Minibinder designs against an IrrE N-terminal-like domain protein

Target, from Thermaerobacter marianensis: MERLLQMAATEGILVEYVPLLPSKGLLGLYLRTPHGAAIVLDSSLPANPRLERCVMAEELGHHFTVPVTSTFVACTSATARTSYRRDEARALRWACDHLMPLDQFLQAMREGVSTVEELADYFYVTPWMVHARFRFLPSHLCRCLLLCRELTCLGCPEAA

Starting binder, 88 residues: MKKFFSAIAIAFLILKRLIRKSGKVHVDDINVHFTFLHGGDDDDDDEFDKIEKLFNKFKEFVASYLDNSDSDDDSDFDEDEFLRLLAR

The two are predicted to dock like this:
């Protein structure tokens, strides 16, 4: 968490902890203007450090993956839904790459850390974030992982 | 719906702090992203519909504020009453 907070400070991002709406799952927000940016984190997050790291990394992901002059602001159509999902995927990939760098992720698996729960403990993240890491693996490396563990995955096109 | 307005109020207060530091901002230059707990409500496309409505309401409110932004004495907007309405 300290490294993520330091990164935000280097970018000049205002970080605030406030009561959001955790009962409905809202844990953070990222706000940007031409004059500055802010990350707002739910005040309950420090009591759940793994979740805190994941939410913070995702907010930083939004900061680094959304262009400053982007005209993408409106969510008013089916096109907006597709653009929203694309921007979410970019931010989440950025977060995965910073919390679970690919080389370290692969090394952990070579050492036998191979379940979602074990990987979550190893990288100090939520189990869901580990699932996200798998979704963003390069397809070449997906093939290597299958060959190293088992050859029975019939649905993976990279198994060849 | 009423509970999501609290998040809008917080986003708005933070926006005011950013704008007060620097000056004029067009509503189209403002980006906001809400981050929800993943896996808890998992894969709910209805959540995007709620976010869309919330985001558009936020943009409408910000646009009205920016049209009056250099005057805190503007009687058209009561920050305390707005925040109370959002908290309901």
């Amino acid at each position: 968490m300290e490294r993520l907070l330091q990164m935000a400070a280097t970018e000049g991002i205002l970080v605030e902890y406030v009561p959001l709406l955790p009962s409905k799952g809202l844990l953070g927000l990222y706000l940007r203007t031409p004059h500055g940016a802010a990350i707002v984190l739910d005040s309950s997050l420090p009591a759940n450090p793994r979740l805190e790291r994941c939410v913070m990394a995702e907010e930083l992901g939004h900061h680094f993956t959304v262009p400053v002059t982007s005209t993408f602001v409106a969510c008013t159509s089916a096109t907006a839904r597709t653009s929203y999902r694309r921007d979410e995927a970019r931010a989440l990939r950025w977060a995965c790459d910073h919390l679970m760098p690919l080389d370290q992720f692969l090394q952990a698996m070579r050492e036998g850390v191979s379940t979602v729960e074990e990987l979550a403990d190893y990288f100090y993240v939520t189990p869901w974030m580990v699932h996200a890491r798998f979704r963003f693996l390069p397809s070449h490396l997906c093939r290597c992982l299958l060959l190293c563990r088992e050859l029975t995955c019939l649905g993976c096109p990279e198994a060849a | 719906m009423k509970k999501f307005f609290s998040a809008i109020a917080i986003a708005f207060l933070i926006l005011k702090r950013l704008i007060r530091k620097s000056g004029k901002v067009h509503v189209d230059d403002i980006n906001v992203h809400f981050t929800f707990l993943h896996g808890g409500d998992d894969d709910d496309d209805d959540e995007f519909d709620k976010i869309e409505k919330l985001f558009n309401k936020f943009k409408e409110f910000v646009a009205s504020y920016l049209d009056n932004s250099d005057s805190d004495d503007d009687s058209d907007f009561d920050e305390d009453e707005f925040l109370r309405l959002l908290a309901r």

The site centres on a target strand running from Leu26 to Thr33, which pairs with the binder's strand. Binder helix 1 covers a hydrophobic patch including target Val18, Leu21 and Leu31, while helix 2 lies against target Arg81, Tyr84 and Arg85.

All structures and outcomes here are predictions, and no binding has been measured. Substitutions are in the binder, and each design modifies the baseline, the best sequence up to that point.

Design 1. Leu18His + Asp28Pro + Asn56Thr. Leu18, in helix 1, rests on target Leu31, Gly36 and Ala37; the other two only graze the target. The design is predicted to bind worse, with no reliable placement. Polar histidine may suit this nonpolar patch poorly.

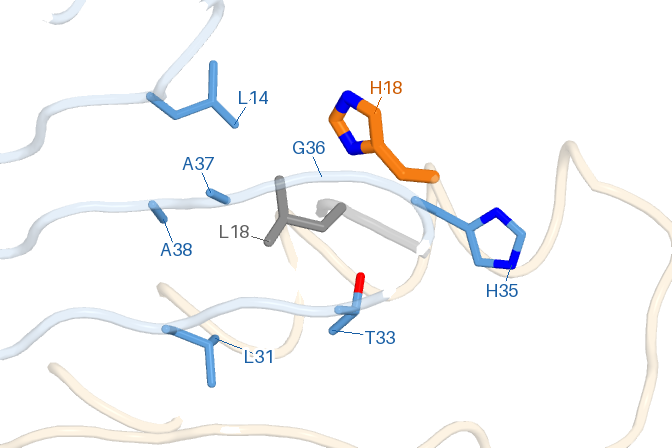
Leu18His near target Leu31, Gly36 and Ala37, with the old side chain gray, the new one orange and target residues blue. In every panel, a dashed line is a polar contact in that particular model; a bond that most other predictions lack is treated as absent in the text.

Design 2. Asp29Tyr + His38Phe + Lys59Val. Among loop residues, Asp29 touches target Pro34, and His38 hydrogen-bonds to target Glu58 and leans on Trp128. Lys59 brushes target Val73. The result is a predicted loss and an uncertain pose. Phenylalanine cannot hydrogen-bond to the glutamate, which may contribute.

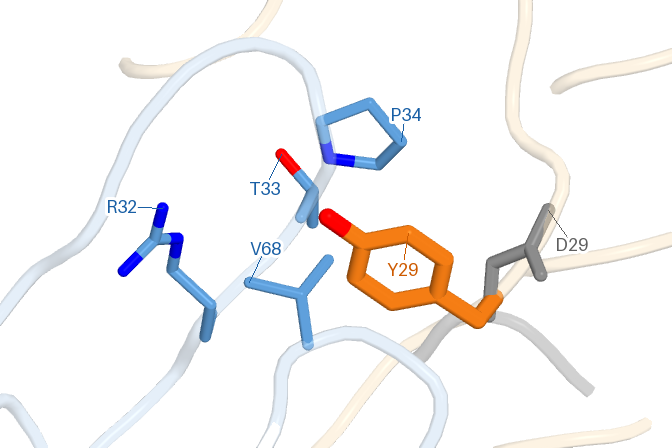
Asp29Tyr near target Arg32, Thr33 and Pro34.

Design 3. Lys3Pro + His38Lys + Leu86Lys. Lys3, in helix 1, contacts target Leu21, His38 meets target Glu58 and Trp128, and Leu86, in helix 3, has no steady partner. A predicted gain makes this the baseline. Lys38 forms a salt bridge with target Glu58 while staying against Trp128, and Lys86 forms one with target Glu16. Pro3 hardly reaches the target. Matching positive charge to acidic residues is a plausible reason.

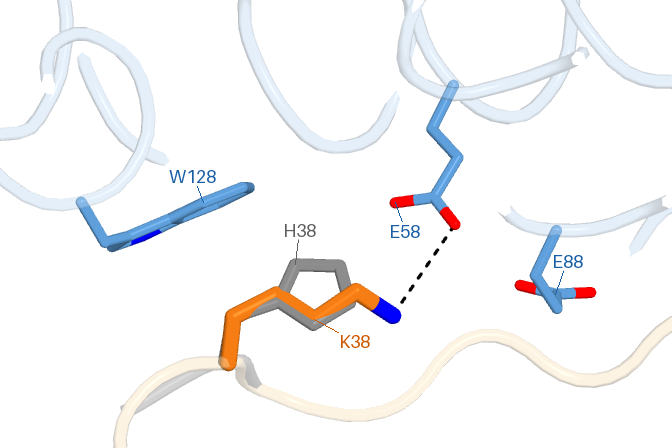
His38Lys near target Glu58, Glu88 and Trp128.

Design 4. Asp28Gln + Lys38Leu. Asp28 skims target Ser70 and Thr71, and Lys38 pairs with target Glu58. Predicted binding is worse. Gln28 stays peripheral, while Leu38 trades the salt bridge and Trp128 contact for target Leu51. The lost charge pairing is the likelier cause.

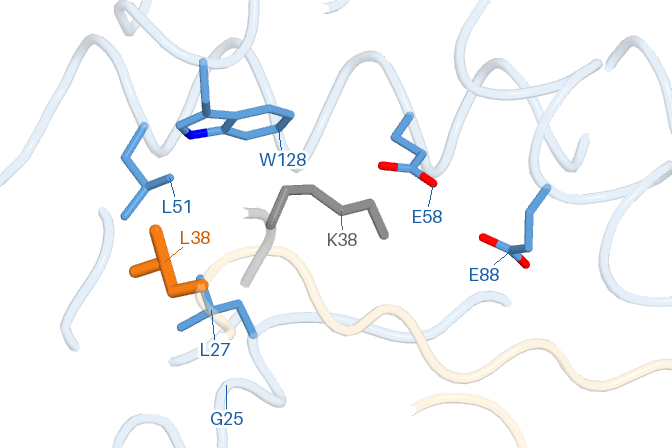
Lys38Leu near target Leu51, Glu58 and Trp128.

Design 5. Ile10His + Glu52Leu + Lys86Phe. Ile10, in helix 1, lies on target Val18, Glu52 in helix 2 has no steady contact, and Lys86 pairs with target Glu16. The prediction is essentially unchanged, so the baseline stays. His10 touches target Val18 and Pro19, Leu52 reaches target Cys75, and Phe86 disengages. Either the Glu16 salt bridge matters little or new packing compensates.

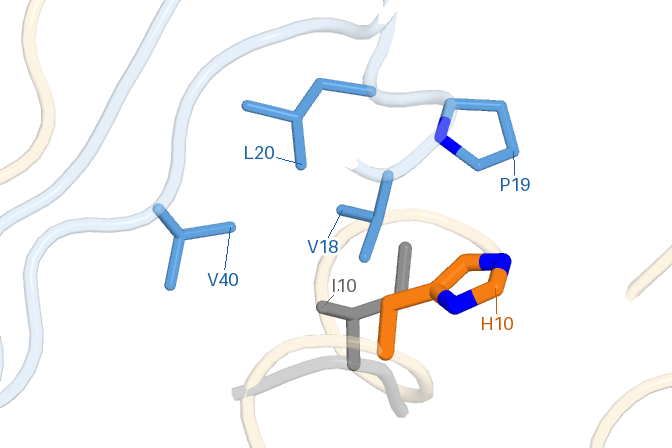
Ile10His near target Val18 and Pro19.

Design 6. Ile30Asn + Leu85Ile. Ile30, on the binder's strand, sits against target Phe72; Leu85, in helix 3, grazes target Pro19. The predicted loss is large, and no dependable pose emerges. Asparagine removes hydrophobic surface and is a poor strand former, so it is the more likely culprit.

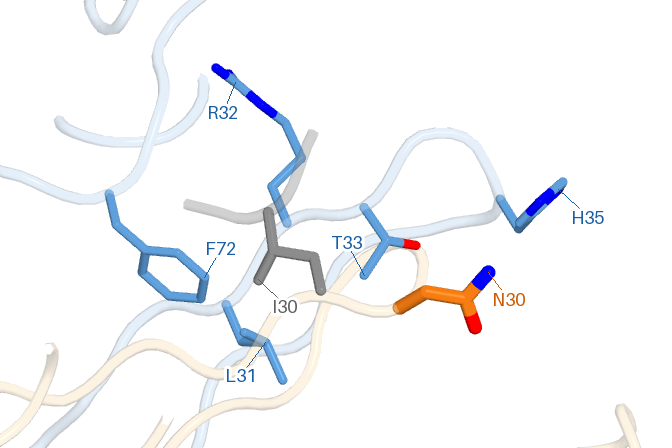
Ile30Asn, overlaid on the baseline pose, near target Leu31, Thr33 and Phe72.

Design 7. Leu15Tyr + Lys24Val + Asp44Pro. Leu15, in helix 1, lightly touches target Leu31 and Thr33, and loop residue Lys24 brushes target His35. Asp44, in helix 2, forms a salt bridge with target Arg85. This design is predicted to bind worse. Tyr15 settles on target Thr33, but Pro44 gives up the salt bridge and may disturb its helix.

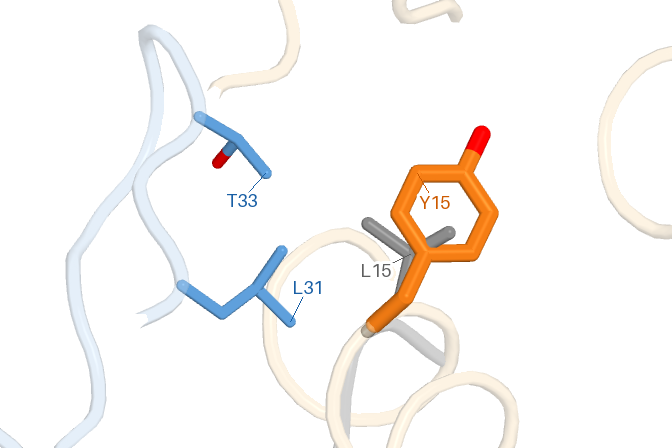
Leu15Tyr near target Leu31 and Thr33.

Design 8. Asn31Gln + Leu37Asp + Glu52Arg. Asn31 and Leu37 make backbone hydrogen bonds to target Arg32 and Gly25, respectively, and Leu37 also touches target Leu27 and Leu51. Glu52 lacks a partner. Predicted binding holds level, and nothing is kept. Gln31 adds hydrogen bonds to the backbone of target Pro67 and Val68, Asp37 loses target Leu51, and Arg52 grazes target Cys75. The original backbone bonds survive, perhaps explaining the tolerance.

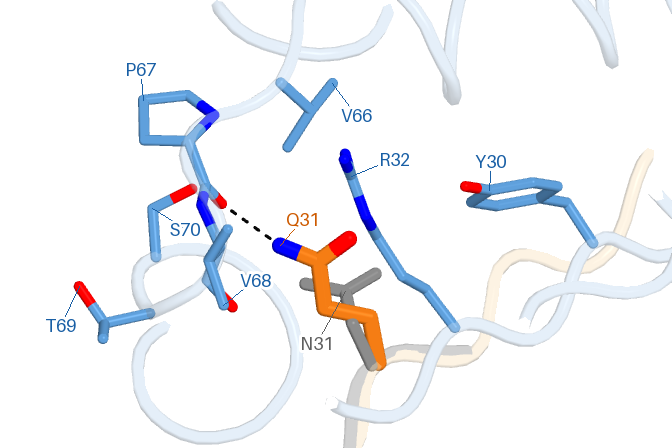
Asn31Gln near target Arg32, Pro67 and Val68.

Design 9. Phe4Ile + Ile30Val + Phe82Glu. Phe4, in helix 1, covers target Leu21, Lys24 and Leu26. Ile30 meets target Phe72, and Phe82, in helix 3, meets target Glu16. A predicted loss follows. Ile4 retains only Leu21, Val30 loosens, and Glu82 disengages, as does Lys86. Reduced packing and repulsion from target Glu16 could both contribute.

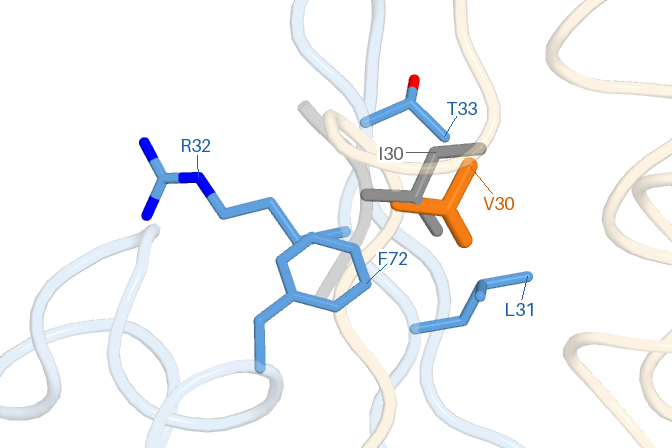
Ile30Val near target Thr33 and Phe72.

Design 10. Ala11Arg + Ser22Ala + Phe34Trp. Ala11, in helix 1, lies close to target Leu29 and Leu31, and loop residue Ser22 hydrogen-bonds to target His35. Phe34, on the strand, rests on target Leu26 and Leu29. The design is predicted to bind far worse and cannot be placed reliably. Arginine and tryptophan may crowd this leucine surface, which also offers nothing to balance a charge.

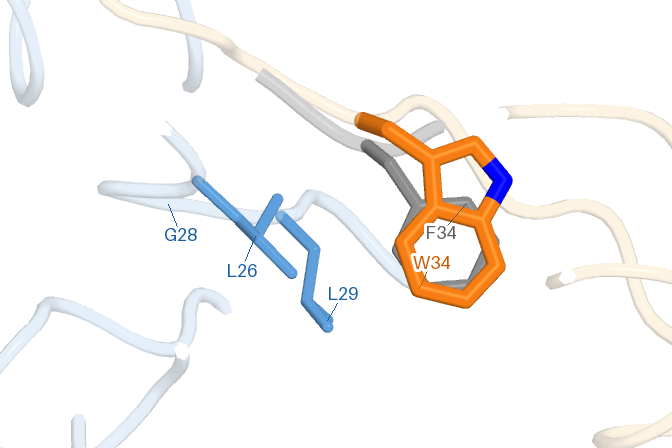
Phe34Trp near target Leu26, Gly28 and Leu29.

Design 11. Ser22Gln + Asp28Asn + Ile30Phe. Ser22 bonds to target His35, Asp28 skims target Ser70 and Thr71, and Ile30 contacts target Phe72. The outcome is a predicted loss. Gln22 holds target His35 through a backbone hydrogen bond, Asn28 stays marginal, and Phe30 shifts to target Thr33, which binder Ile19 no longer touches. The ring may be too bulky here.

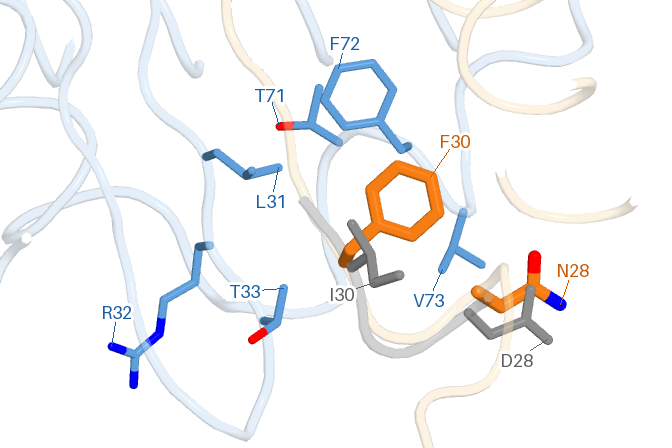
Ile30Phe and Asp28Asn near target Thr33, Phe72 and Val73.

Design 12. Gly23Glu + Asp42Leu + Ile51Ser. In the loops, Gly23 just reaches target His35 and Asp42 has no steady contact. Ile51, in helix 2, leans on target Tyr84. The predicted gain is large, and this becomes the baseline. Glu23 takes over from Ser22 in hydrogen-bonding to target His35. Ser51 hydrogen-bonds to target Tyr84 and touches Phe72, while Leu42 only brushes target Lys24. The new polar contacts probably help, though neither is tested alone.

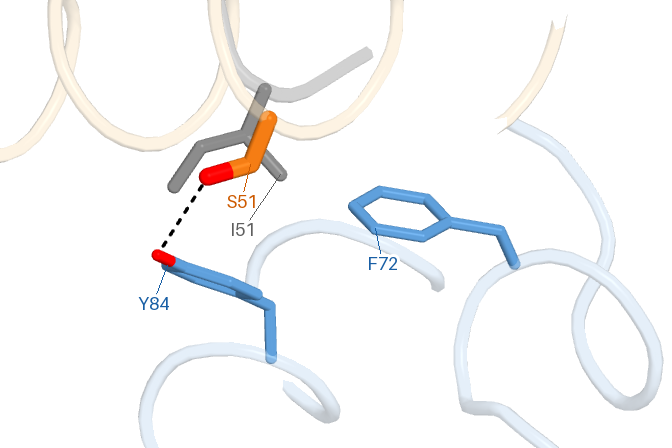
Ile51Ser near target Phe72 and Tyr84.

Design 13. Ala7Ile + Leu18Gln + Phe82Met. Ala7, in helix 1, grazes target Leu20, Leu26 and Leu29. Leu18 covers target Leu31, Thr33, Gly36 and Ala37, and Phe82 lies on target Glu16 and Val18. Predicted binding is much worse. Ile7 contacts target Leu20 and Leu21, Gln18 turns toward target Leu14 and bonds to the Ala37 backbone, and Met82 disengages. Binder Phe4 and Ile14 also lose packing, suggesting that helix 1 fits less well.

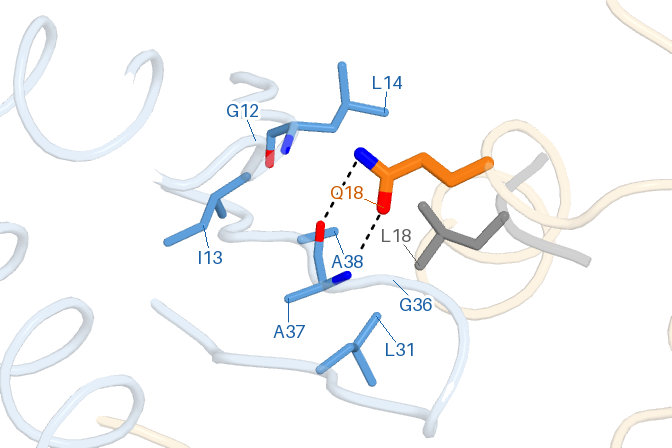
Leu18Gln near target Leu14, Leu31 and Ala37.

Design 14. Leu15Phe + Glu52Arg. Leu15 lightly touches target Leu31 and Thr33, and Glu52 now rests on target Phe72. The pair is predicted to bind better and is carried forward. Both new side chains make only glancing contact, although binder Arg20 gains a backbone hydrogen bond to target His35. The contacts do not clearly explain the gain, and Arg52 also appears in the neutral design 8.

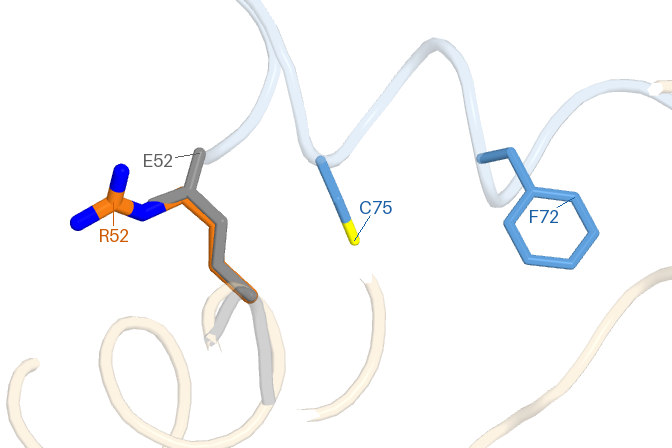
Glu52Arg near target Phe72 and Cys75.

Design 15. Leu18Ile + Lys38Gly + Phe55Ile. Leu18 covers the patch around target Leu31, Lys38 pairs with target Glu58 and Glu88, and Phe55, in helix 2, meets target Phe72. This gives a predicted loss. Ile55 keeps its contact, but Ile18 slips off target Leu31 and Gly38 cannot form salt bridges. Either change could be responsible.

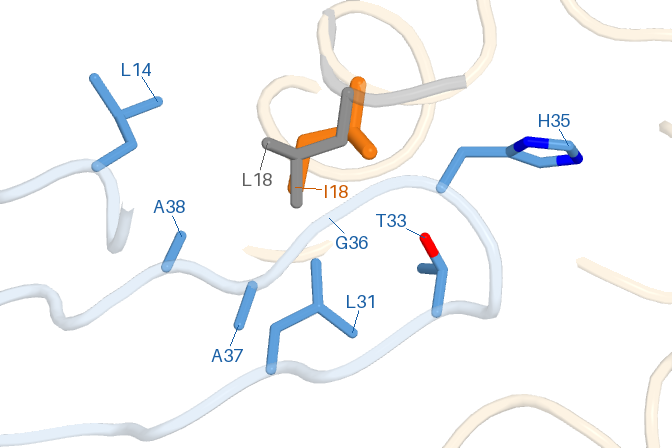
Leu18Ile near target Leu31, His35 and Ala37.

Design 16. Ser22Ala + Ile30Val + Phe55Thr. Ser22 now has no steady contact, Ile30 lies on target Thr33, and Phe55 on target Phe72. There is no clear predicted change, so the baseline stands. Val30 and Thr55 keep those partners, and Ala22 touches target His35 as binder Arg20 and Glu23 lose their bonds to it. Smaller side chains seem adequate here.

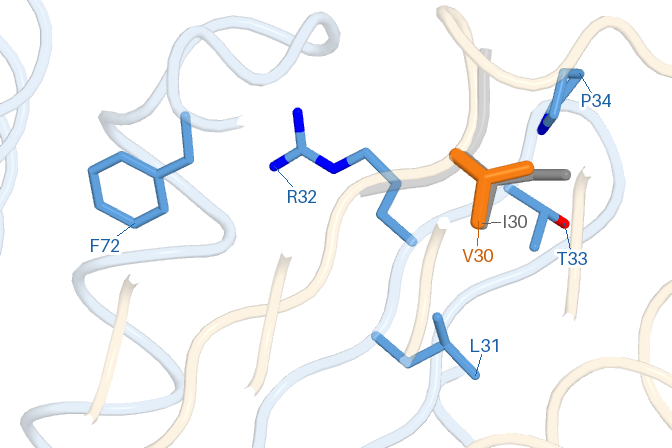
Ile30Val near target Thr33, Pro34 and Phe72.

The best overall is design 14, a large predicted gain over the start with a confidently modelled interface. It carries Lys3Pro + Leu15Phe + Gly23Glu + His38Lys + Asp42Leu + Ile51Ser + Glu52Arg + Leu86Lys.

Final binder: MKPFFSAIAIAFLIFKRLIRKSEKVHVDDINVHFTFLKGGDLDDDDEFDKSRKLFNKFKEFVASYLDNSDSDDDSDFDEDEFLRLKAR

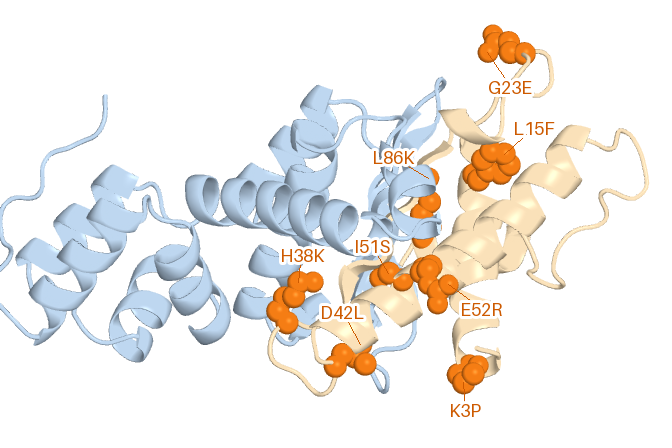
The final complex, target pale blue and binder pale orange, with side chains that differ from the start as orange spheres.

The predictions favor backbone pairing from binder residues 31 to 37, flanked by hydrophobic packing: Phe4 and Phe34 on the target's leucines, Leu18 on target Leu31, Phe82 by target Val18, and isoleucine or valine at binder position 30. They also favor binder Lys38 facing target Glu58 and Glu88, acidic residues in helix 2 facing target Arg81 and Arg85, and hydrogen-bonding side chains at binder positions 23 and 51 for target His35 and Tyr84. Binder positions 10, 55 and 86 appear more forgiving.

Substitutions were always tested in groups, so individual effects remain inferences. On that basis, the predictions argue against replacing binder Leu18, removing the charge at 38, placing asparagine or phenylalanine at 30, or adding bulk at 11 and 34.